# Fitting a nanobody to a C40 family peptidase

How can a binder cover hydrophobic side chains without leaving the polar groups among them short of partners? This site on a C40 family peptidase from a Candidatus Fermentithermobacillaceae bacterium poses that problem: its helix, strand and loop residues mix hydrocarbon surface with charges and backbone groups.

Target sequence: MKYEDFVGIPFRFGGRDKSGIDCLGLVCAYQRHRGFYIPDRDGLPMERDRQPDYMERAIKTLSKYCVQVEEVEPGDIILMRLPGGYTHIGVMVDESNMLHVLKNRPSGVEPVLKYGRRVVAVFRPITPLRHRNRLA

Starting nanobody (VHH): QVKLQESGGGLVQPGESLTLSCAVSVRPEDVFIRGWYRQAPGKQREMVASINVAGIALYLDSVKGRFTVSRDNTKNTVKLQMNSLKPEDTAIYYCNAFLLVDGEFGNYWGQGTQVTVSS

Predicted structure:
Amino acid sequence: MKYEDFVGIPFRFGGRDKSGIDCLGLVCAYQRHRGFYIPDRDGLPMERDRQPDYMERAIKTLSKYCVQVEEVEPGDIILMRLPGGYTHIGVMVDESNMLHVLKNRPSGVEPVLKYGRRVVAVFRPITPLRHRNRLA
Amino acid sequence: QVKLQESGGGLVQPGESLTLSCAVSVRPEDVFIRGWYRQAPGKQREMVASINVAGIALYLDSVKGRFTVSRDNTKNTVKLQMNSLKPEDTAIYYCNAFLLVDGEFGNYWGQGTQVTVSS
Repeated sequence: MKYEDFVGIPFRFGGRDKSGIDCLGLVCAYQRHRGFYIPDRDGLPMERDRQPDYMERAIKTLSKYCVQVEEVEPGDIILMRLPGGYTHIGVMVDESNMLHVLKNRPSGVEPVLKYGRRVVAVFRPITPLRHRNRLA
Repeated sequence: QVKLQESGGGLVQPGESLTLSCAVSVRPEDVFIRGWYRQAPGKQREMVASINVAGIALYLDSVKGRFTVSRDNTKNTVKLQMNSLKPEDTAIYYCNAFLLVDGEFGNYWGQGTQVTVSS
């Protein structure tokens, strides 16, 4: 699995490309690379001053396209509560390491154990990307 | 004051069936993923089944084809149908739910219900 293409992307709230990306955008883009669909937008405005509402919306979306699991596998999504009460997500690139992006630094890979008890849940994507030309 | 309440455990013979049920005290729209876990004496707890809001489920390999998880949003319950029970299914079974409470997501657990399959 080639996660290196997703390293070094600057953080930008609401960002969805290599010029800037946020934690949801990064996770969803990585899942598309893996062949799984998770919407990276819900059709509502992206408002910086309402970040708690934004993450609640993101988690509601994740809950439709993933199941919760106990044991971590590559590709699984890690839900975390960071200091200050912030909800954060990353994606496992192997059995131990997570790809994510935090404010004020580019996307990168860290051991998930660094976050320890801050991990709230593990989600496994289960919705394959849809191909529309089957008509076919 | 989140409350998960399991019911339906008991003592059965090999090959028999049980239905576990779990009532969840928060609104259905605030319950996102539900699951069943079990812990046998001297063993680590393991996930038995997990079901999401779209109704898609994942199962422990050893129970596939025998157990079925389902949810009823109108009654805000989740059930585990356990067929063809074996002595190795003997454990305390816990209901788990991933919920939104007071603006925070978290996992919540029931007290557990004993399932015993005689050897």

All structures and binding effects here are computed judgments of a modelled interface, not measurements. Numbering is sequential along each chain and follows no antibody scheme. Each mutant is made from, and compared with, the parent sequence, meaning the best design so far.

## CDR3 and CDR2 along the helix and strand

Q: What happens to binding when the nanobody carries L100Y?

A: Binding is predicted to improve, and the swap is kept. In CDR3, both leucine and tyrosine lie against Glu56 of the target helix. The broader ring may cover it better, though the unchanged contact leaves the cause open.

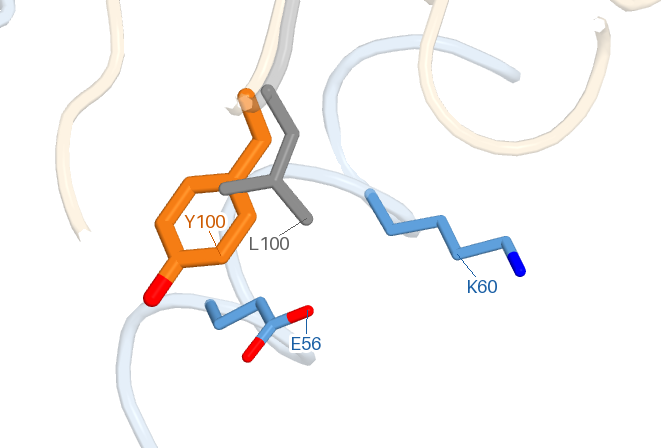
L100Y is shown with the old side chain gray, the new one orange, and target Glu56 and Lys60 blue. In every panel, a dashed line is a polar contact in that particular model; the text goes by what most predictions agree on, which may be fewer bonds.

Q: Would L58R+F105A make binding worse or better?

A: Far worse, by prediction. In the parent sequence, CDR2 Leu58 rests on target Val67 and CDR3 Phe105 on target Glu56 and Ile59. The mutant cannot be placed reliably. Lost hydrophobic contact is plausible, but neither swap can be singled out.

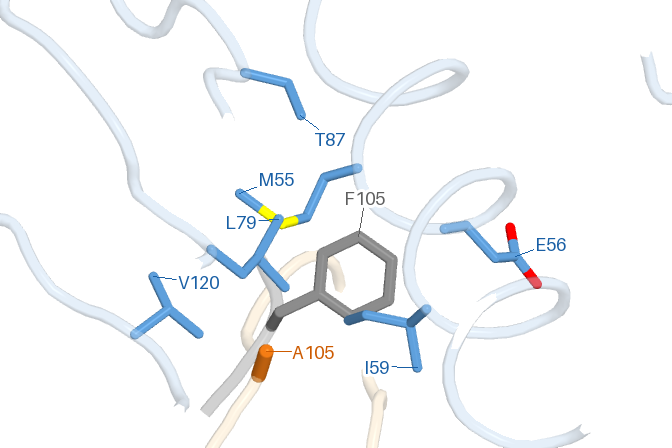
F105A is shown near target Glu56, Ile59 and Leu79.

Q: Is binding up, down or flat after N52F+F105M?

A: Sharply down in the model. CDR2 Asn52 normally hydrogen bonds to the backbone of target Lys64 and Cys66, which a phenylalanine side chain cannot do. The binder also loses its ring at 105, and with no dependable pose, the effects cannot be separated.

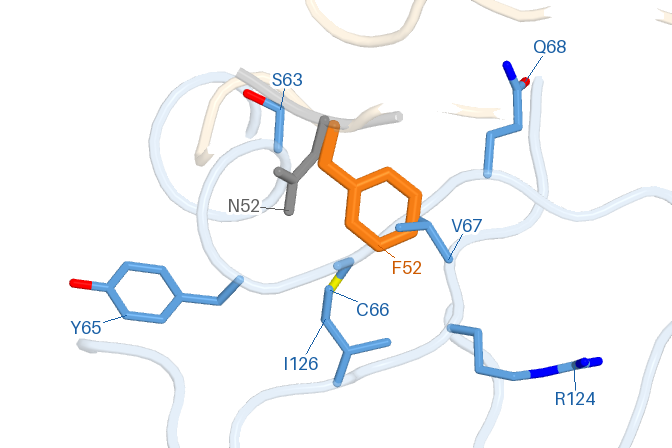
N52F is overlaid on the earlier pose beside target Cys66, Val67 and Gln68.

Q: How does A54V+I56V compare with the parent sequence?

A: It is predicted to outperform it, and both CDR2 swaps carry forward. Ala54 only grazes target Lys64, whereas Val54 settles against it; Val56 keeps isoleucine's contact with target Ile126. The fuller lysine contact may help, but neither swap is tested alone.

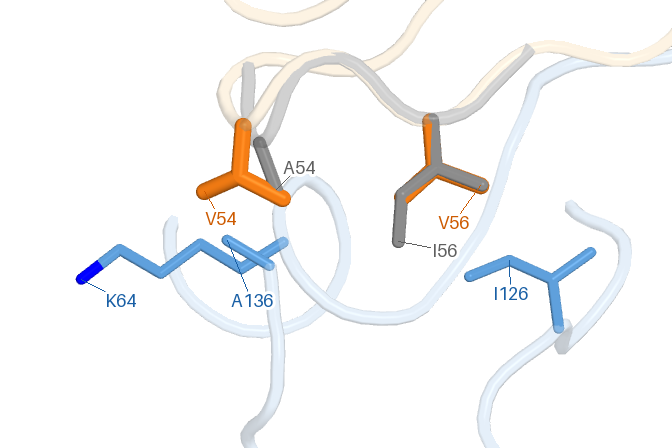
A54V+I56V is shown with target Lys64 and Ile126.

## The strand and its neighbours

Q: What does N52V do to binding?

A: Predicted binding deteriorates greatly, and no clear docking emerges. Valine is close to asparagine in size but has no amide to offer the backbone of target Lys64 and Cys66. This single swap suggests that those hydrogen bonds matter.

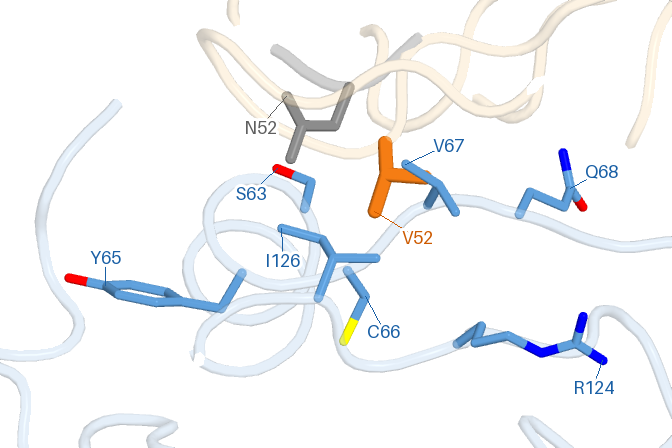
N52V is overlaid on the earlier pose near target Cys66 and Val67.

Q: Would L58D make this binder worse or better?

A: Much worse, as modelled. Binder Leu58 covers target Val67, while the mutant's position is uncertain. A carboxylate is costly to strip of water, so it probably suits this hydrophobic spot poorly.

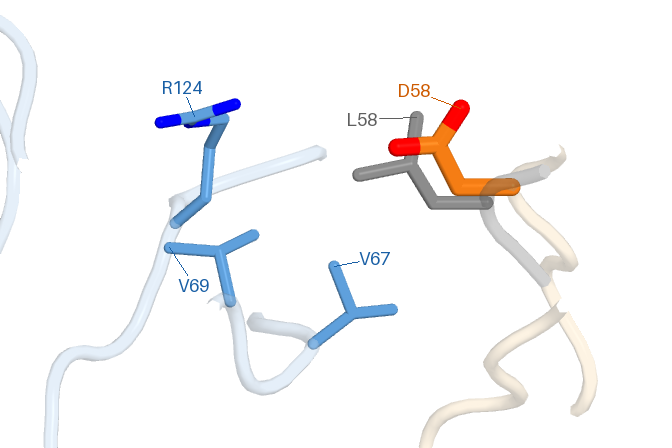
L58D is overlaid on the earlier pose near target Val67, Val69 and Arg124.

Q: Up, down or flat: where does N107A take binding?

A: Far down, by prediction. CDR3 Asn107 hydrogen bonds to target Gln68 and the backbone of target Val120; alanine merely brushes target Glu70. Binder Ser50 also loses its backbone bond and binder Arg45 its salt bridge. New packing elsewhere apparently cannot replace these polar links.

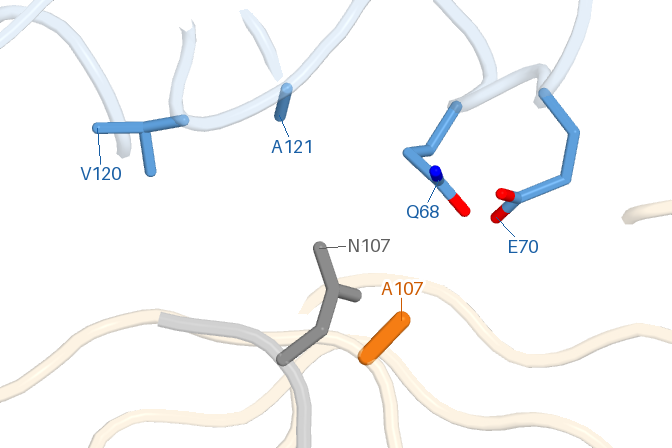
N107A is shown with target Gln68, Glu70 and Val120.

Q: How does I33V fare against the parent sequence?

A: It is expected to underperform. CDR1 Ile33 reaches target Ser63, Val67, Gln68 and Phe123, while the shorter valine reaches only Gln68. It seems to give up packing without offering another interaction in return.

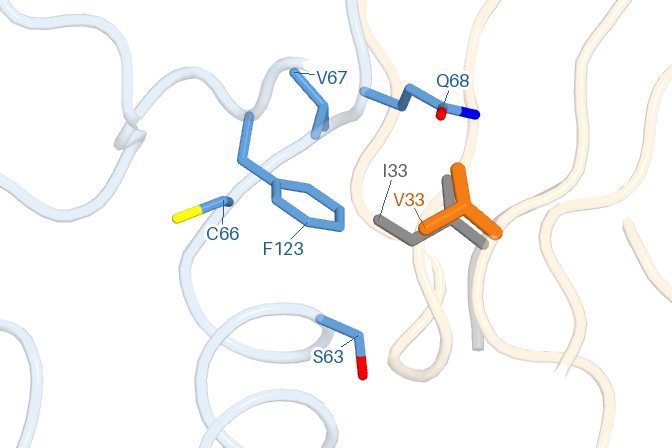
I33V is shown with target Ser63, Val67, Gln68 and Phe123.

Q: What happens to binding with N52G?

A: It is predicted to deteriorate severely, with no trustworthy pose. Glycine removes the side chain that bonds to the target backbone and leans on target Val67. Since it adds no bulk, crowding alone is unlikely to explain this position's sensitivity.

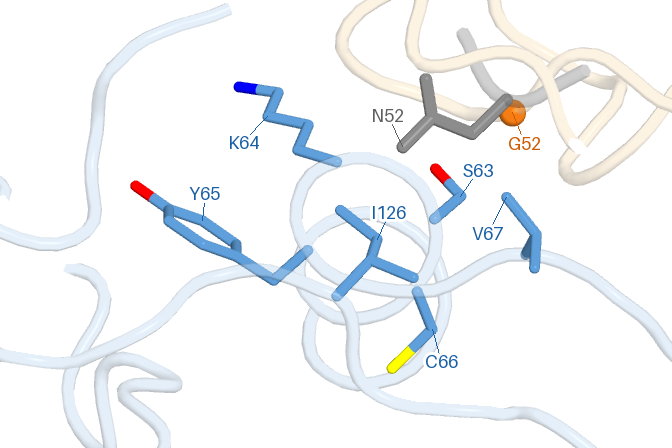
N52G is overlaid on the earlier pose near target Lys64, Cys66 and Val67.

Q: Would binding be worse or better with I33N?

A: Better, in the model, and Asn33 joins the parent sequence. Like valine, it retains only target Gln68 from isoleucine's contacts, but it also hydrogen bonds to that residue's backbone. Binder Val56 gains contact with target Val67, and binder Phe98 with Gln68, although Asn52 releases target Lys64. The new backbone bond plausibly outweighs the lost packing.

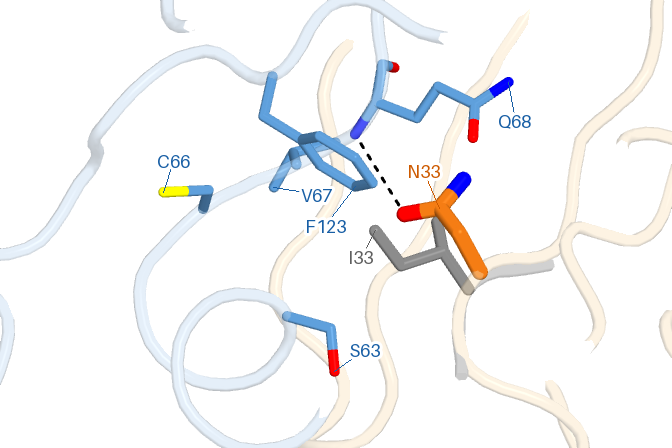
I33N is shown with target Val67, Gln68 and Phe123.

## Aromatic contacts

Q: Does binding go up, go down or stay flat after F32Y+N33I?

A: Predicted binding goes far down. In CDR1, Tyr32 adds target Ile59 to phenylalanine's contacts with target Lys60 and Ser63. Ile33 recovers its old packing but forfeits the backbone bond, and a salt bridge between binder Glu104 and target Arg81 disappears. Undoing I33N probably contributes; the share due to F32Y is unknown.

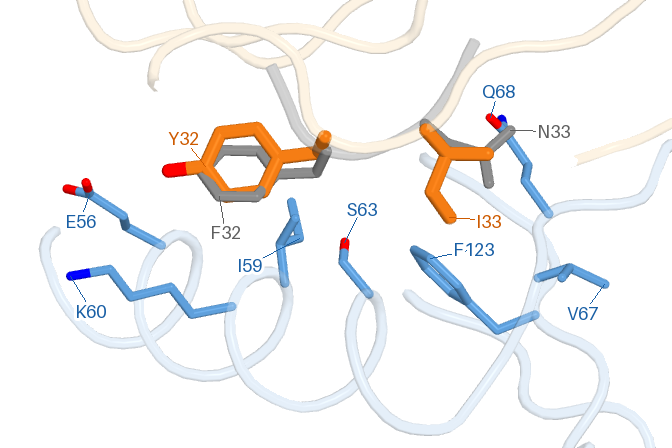
F32Y+N33I is shown with target Ile59, Lys60, Ser63 and Gln68.

Q: How does Y100F measure up to the parent sequence?

A: It roughly matches it in the prediction, so Tyr100 stays. In the current parent sequence, tyrosine hydrogen bonds to target Glu56 as well as lying against it. Phenylalanine keeps only the packing, which suggests that the ring matters more than the hydroxyl.

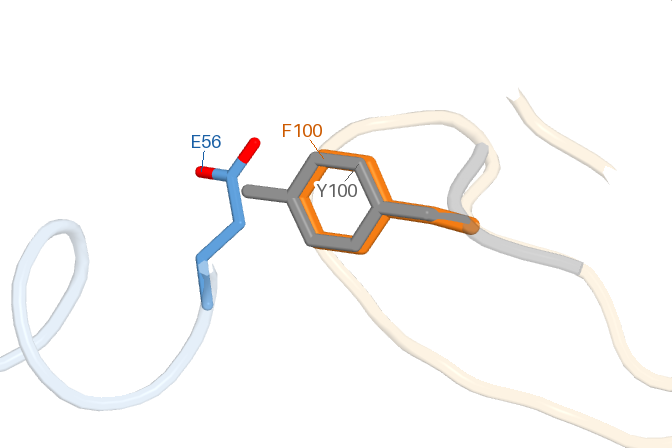
Y100F is shown beside target Glu56.

Q: What becomes of binding with F98W?

A: Modelled binding deteriorates sharply. CDR3 Phe98 nestles among target Gln68, Leu79, Ala121 and Phe123. Tryptophan loses Leu79 and Phe123, and binder Phe105 leaves target Glu56. The larger ring probably fits this patch poorly and displaces its neighbours.

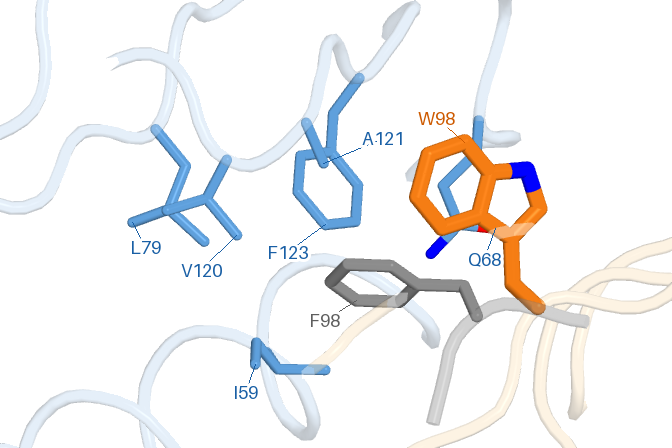
F98W is shown with target Gln68, Leu79, Ala121 and Phe123.

## Backbone partners and the adjoining hydrophobic patch

Q: Would N52Q leave the binder worse or better?

A: Far worse, as computed. Glutamine keeps the amide but is one carbon longer, and bonds to the target backbone at Gln68 instead of Cys66. Binder Asn33 loses its own bond to the Gln68 backbone. Despite new hydrogen bonds elsewhere, reach appears to matter as much as chemistry.

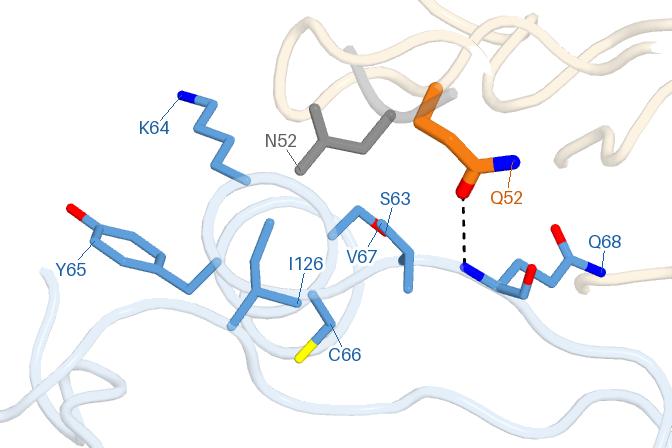
N52Q is shown with target Cys66, Val67 and Gln68.

Q: Is binding up, down or flat with F105Y?

A: Down, by prediction. Either ring contacts target Glu56 and Ile59, but neighbouring binder Glu104 loses its salt bridge to target Arg81. The hydroxyl's cost may therefore be indirect.

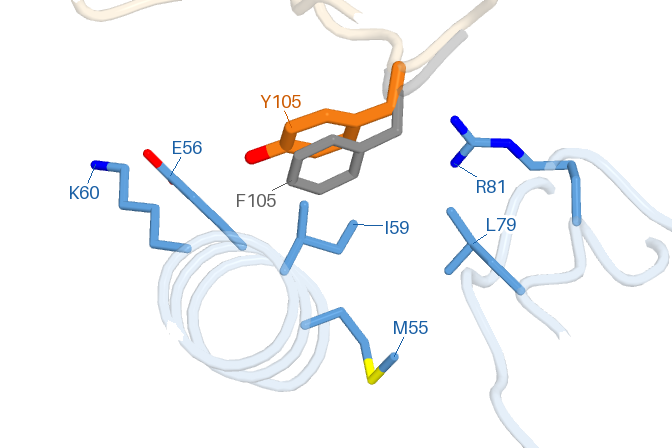
F105Y is shown with target Glu56, Ile59 and Arg81.

Q: How does N33D compare with the parent sequence?

A: It is predicted to underperform badly, with no reliable placement. Aspartate resembles asparagine in shape, but its charged side chain cannot donate a hydrogen bond. Either difference could disrupt the pairing with the backbone of target Gln68.

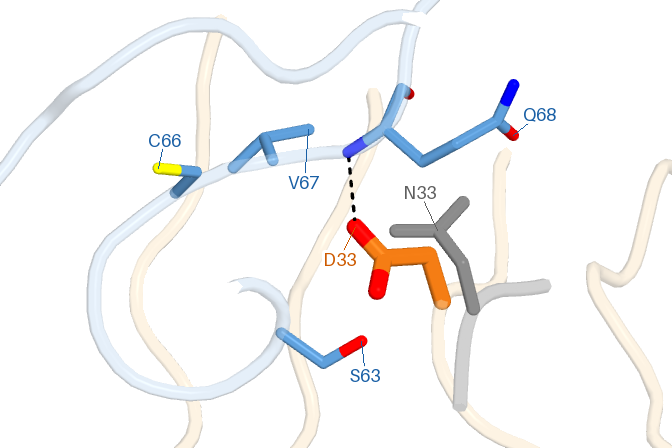
N33D is shown with target Cys66, Val67 and Gln68.

Q: What happens when the binder carries F98R+F105L?

A: Binding is expected to deteriorate greatly. Arg98 forms a salt bridge with target Glu70 but abandons target Leu79, Ala121 and Phe123. Leu105 meets target Val120 instead of Glu56 and Ile59. The charge pair seems a poor trade for aromatic packing, though the blame cannot be divided.

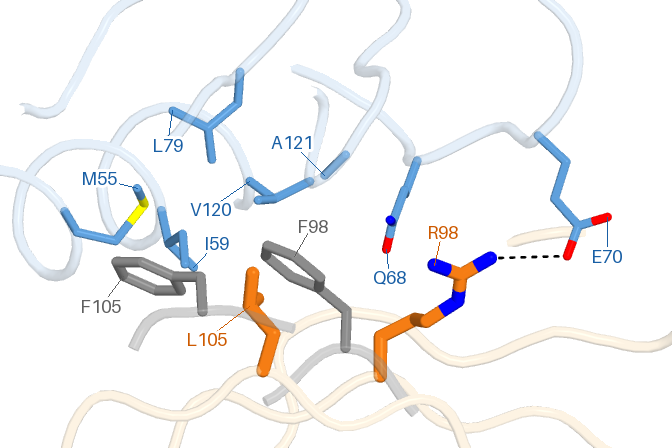
F98R+F105L is shown with target Ile59, Glu70, Leu79 and Val120.

Q: Would S50R make binding worse or better?

A: Much worse, in the model. In CDR2, arginine keeps serine's bond to the backbone of target Gln68 and also bonds to its side chain. However, framework Met47 loses target Val69 and Glu70, and binder Val56 loses target Val67. The long side chain may push these surfaces apart.

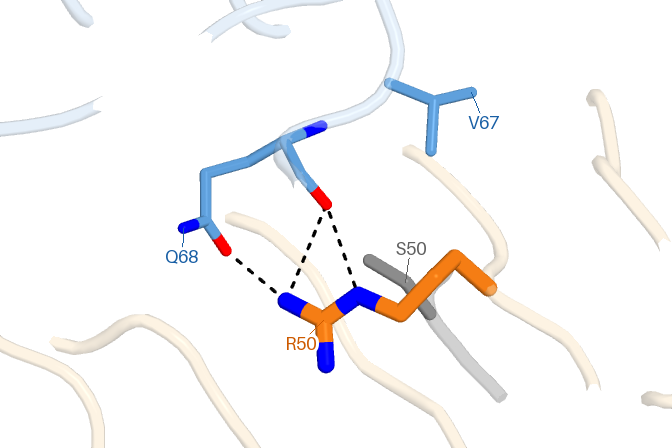
S50R is shown with target Val67 and Gln68.

## The whole interface

The best design carries I33N+A54V+I56V+L100Y. It is predicted to bind far better than the start, with a confidently modelled interface.

Final sequence: QVKLQESGGGLVQPGESLTLSCAVSVRPEDVFNRGWYRQAPGKQREMVASINVVGVALYLDSVKGRFTVSRDNTKNTVKLQMNSLKPEDTAIYYCNAFLYVDGEFGNYWGQGTQVTVSS

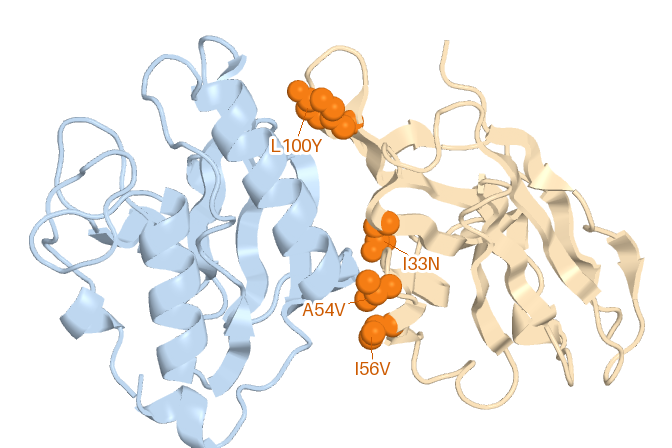
The final complex shows the target pale blue, the binder pale orange, and side chains differing from the start as orange spheres.

The predictions favor short polar binder side chains that pair with the target backbone: Asn33 and Ser50 at target Gln68, Asn52 at target Cys66, and Asn107 at target Val120.

Around these, they favor closely fitted hydrophobic cover. Binder Phe98 suits target Leu79, Ala121 and Phe123, while Phe105 and either tyrosine or phenylalanine at 100 suit the target helix. Binder Leu58 covers target Val67, and valines at 54 and 56 are favored as a pair.

The predictions argue against aspartate at binder positions 33 and 58, arginine at 50, alanine at 107, enlarging the aromatic side chains at 98 and 105, and every replacement tried for Asn52. An added contact seems worthwhile only when the surrounding packing and backbone bonds largely survive it.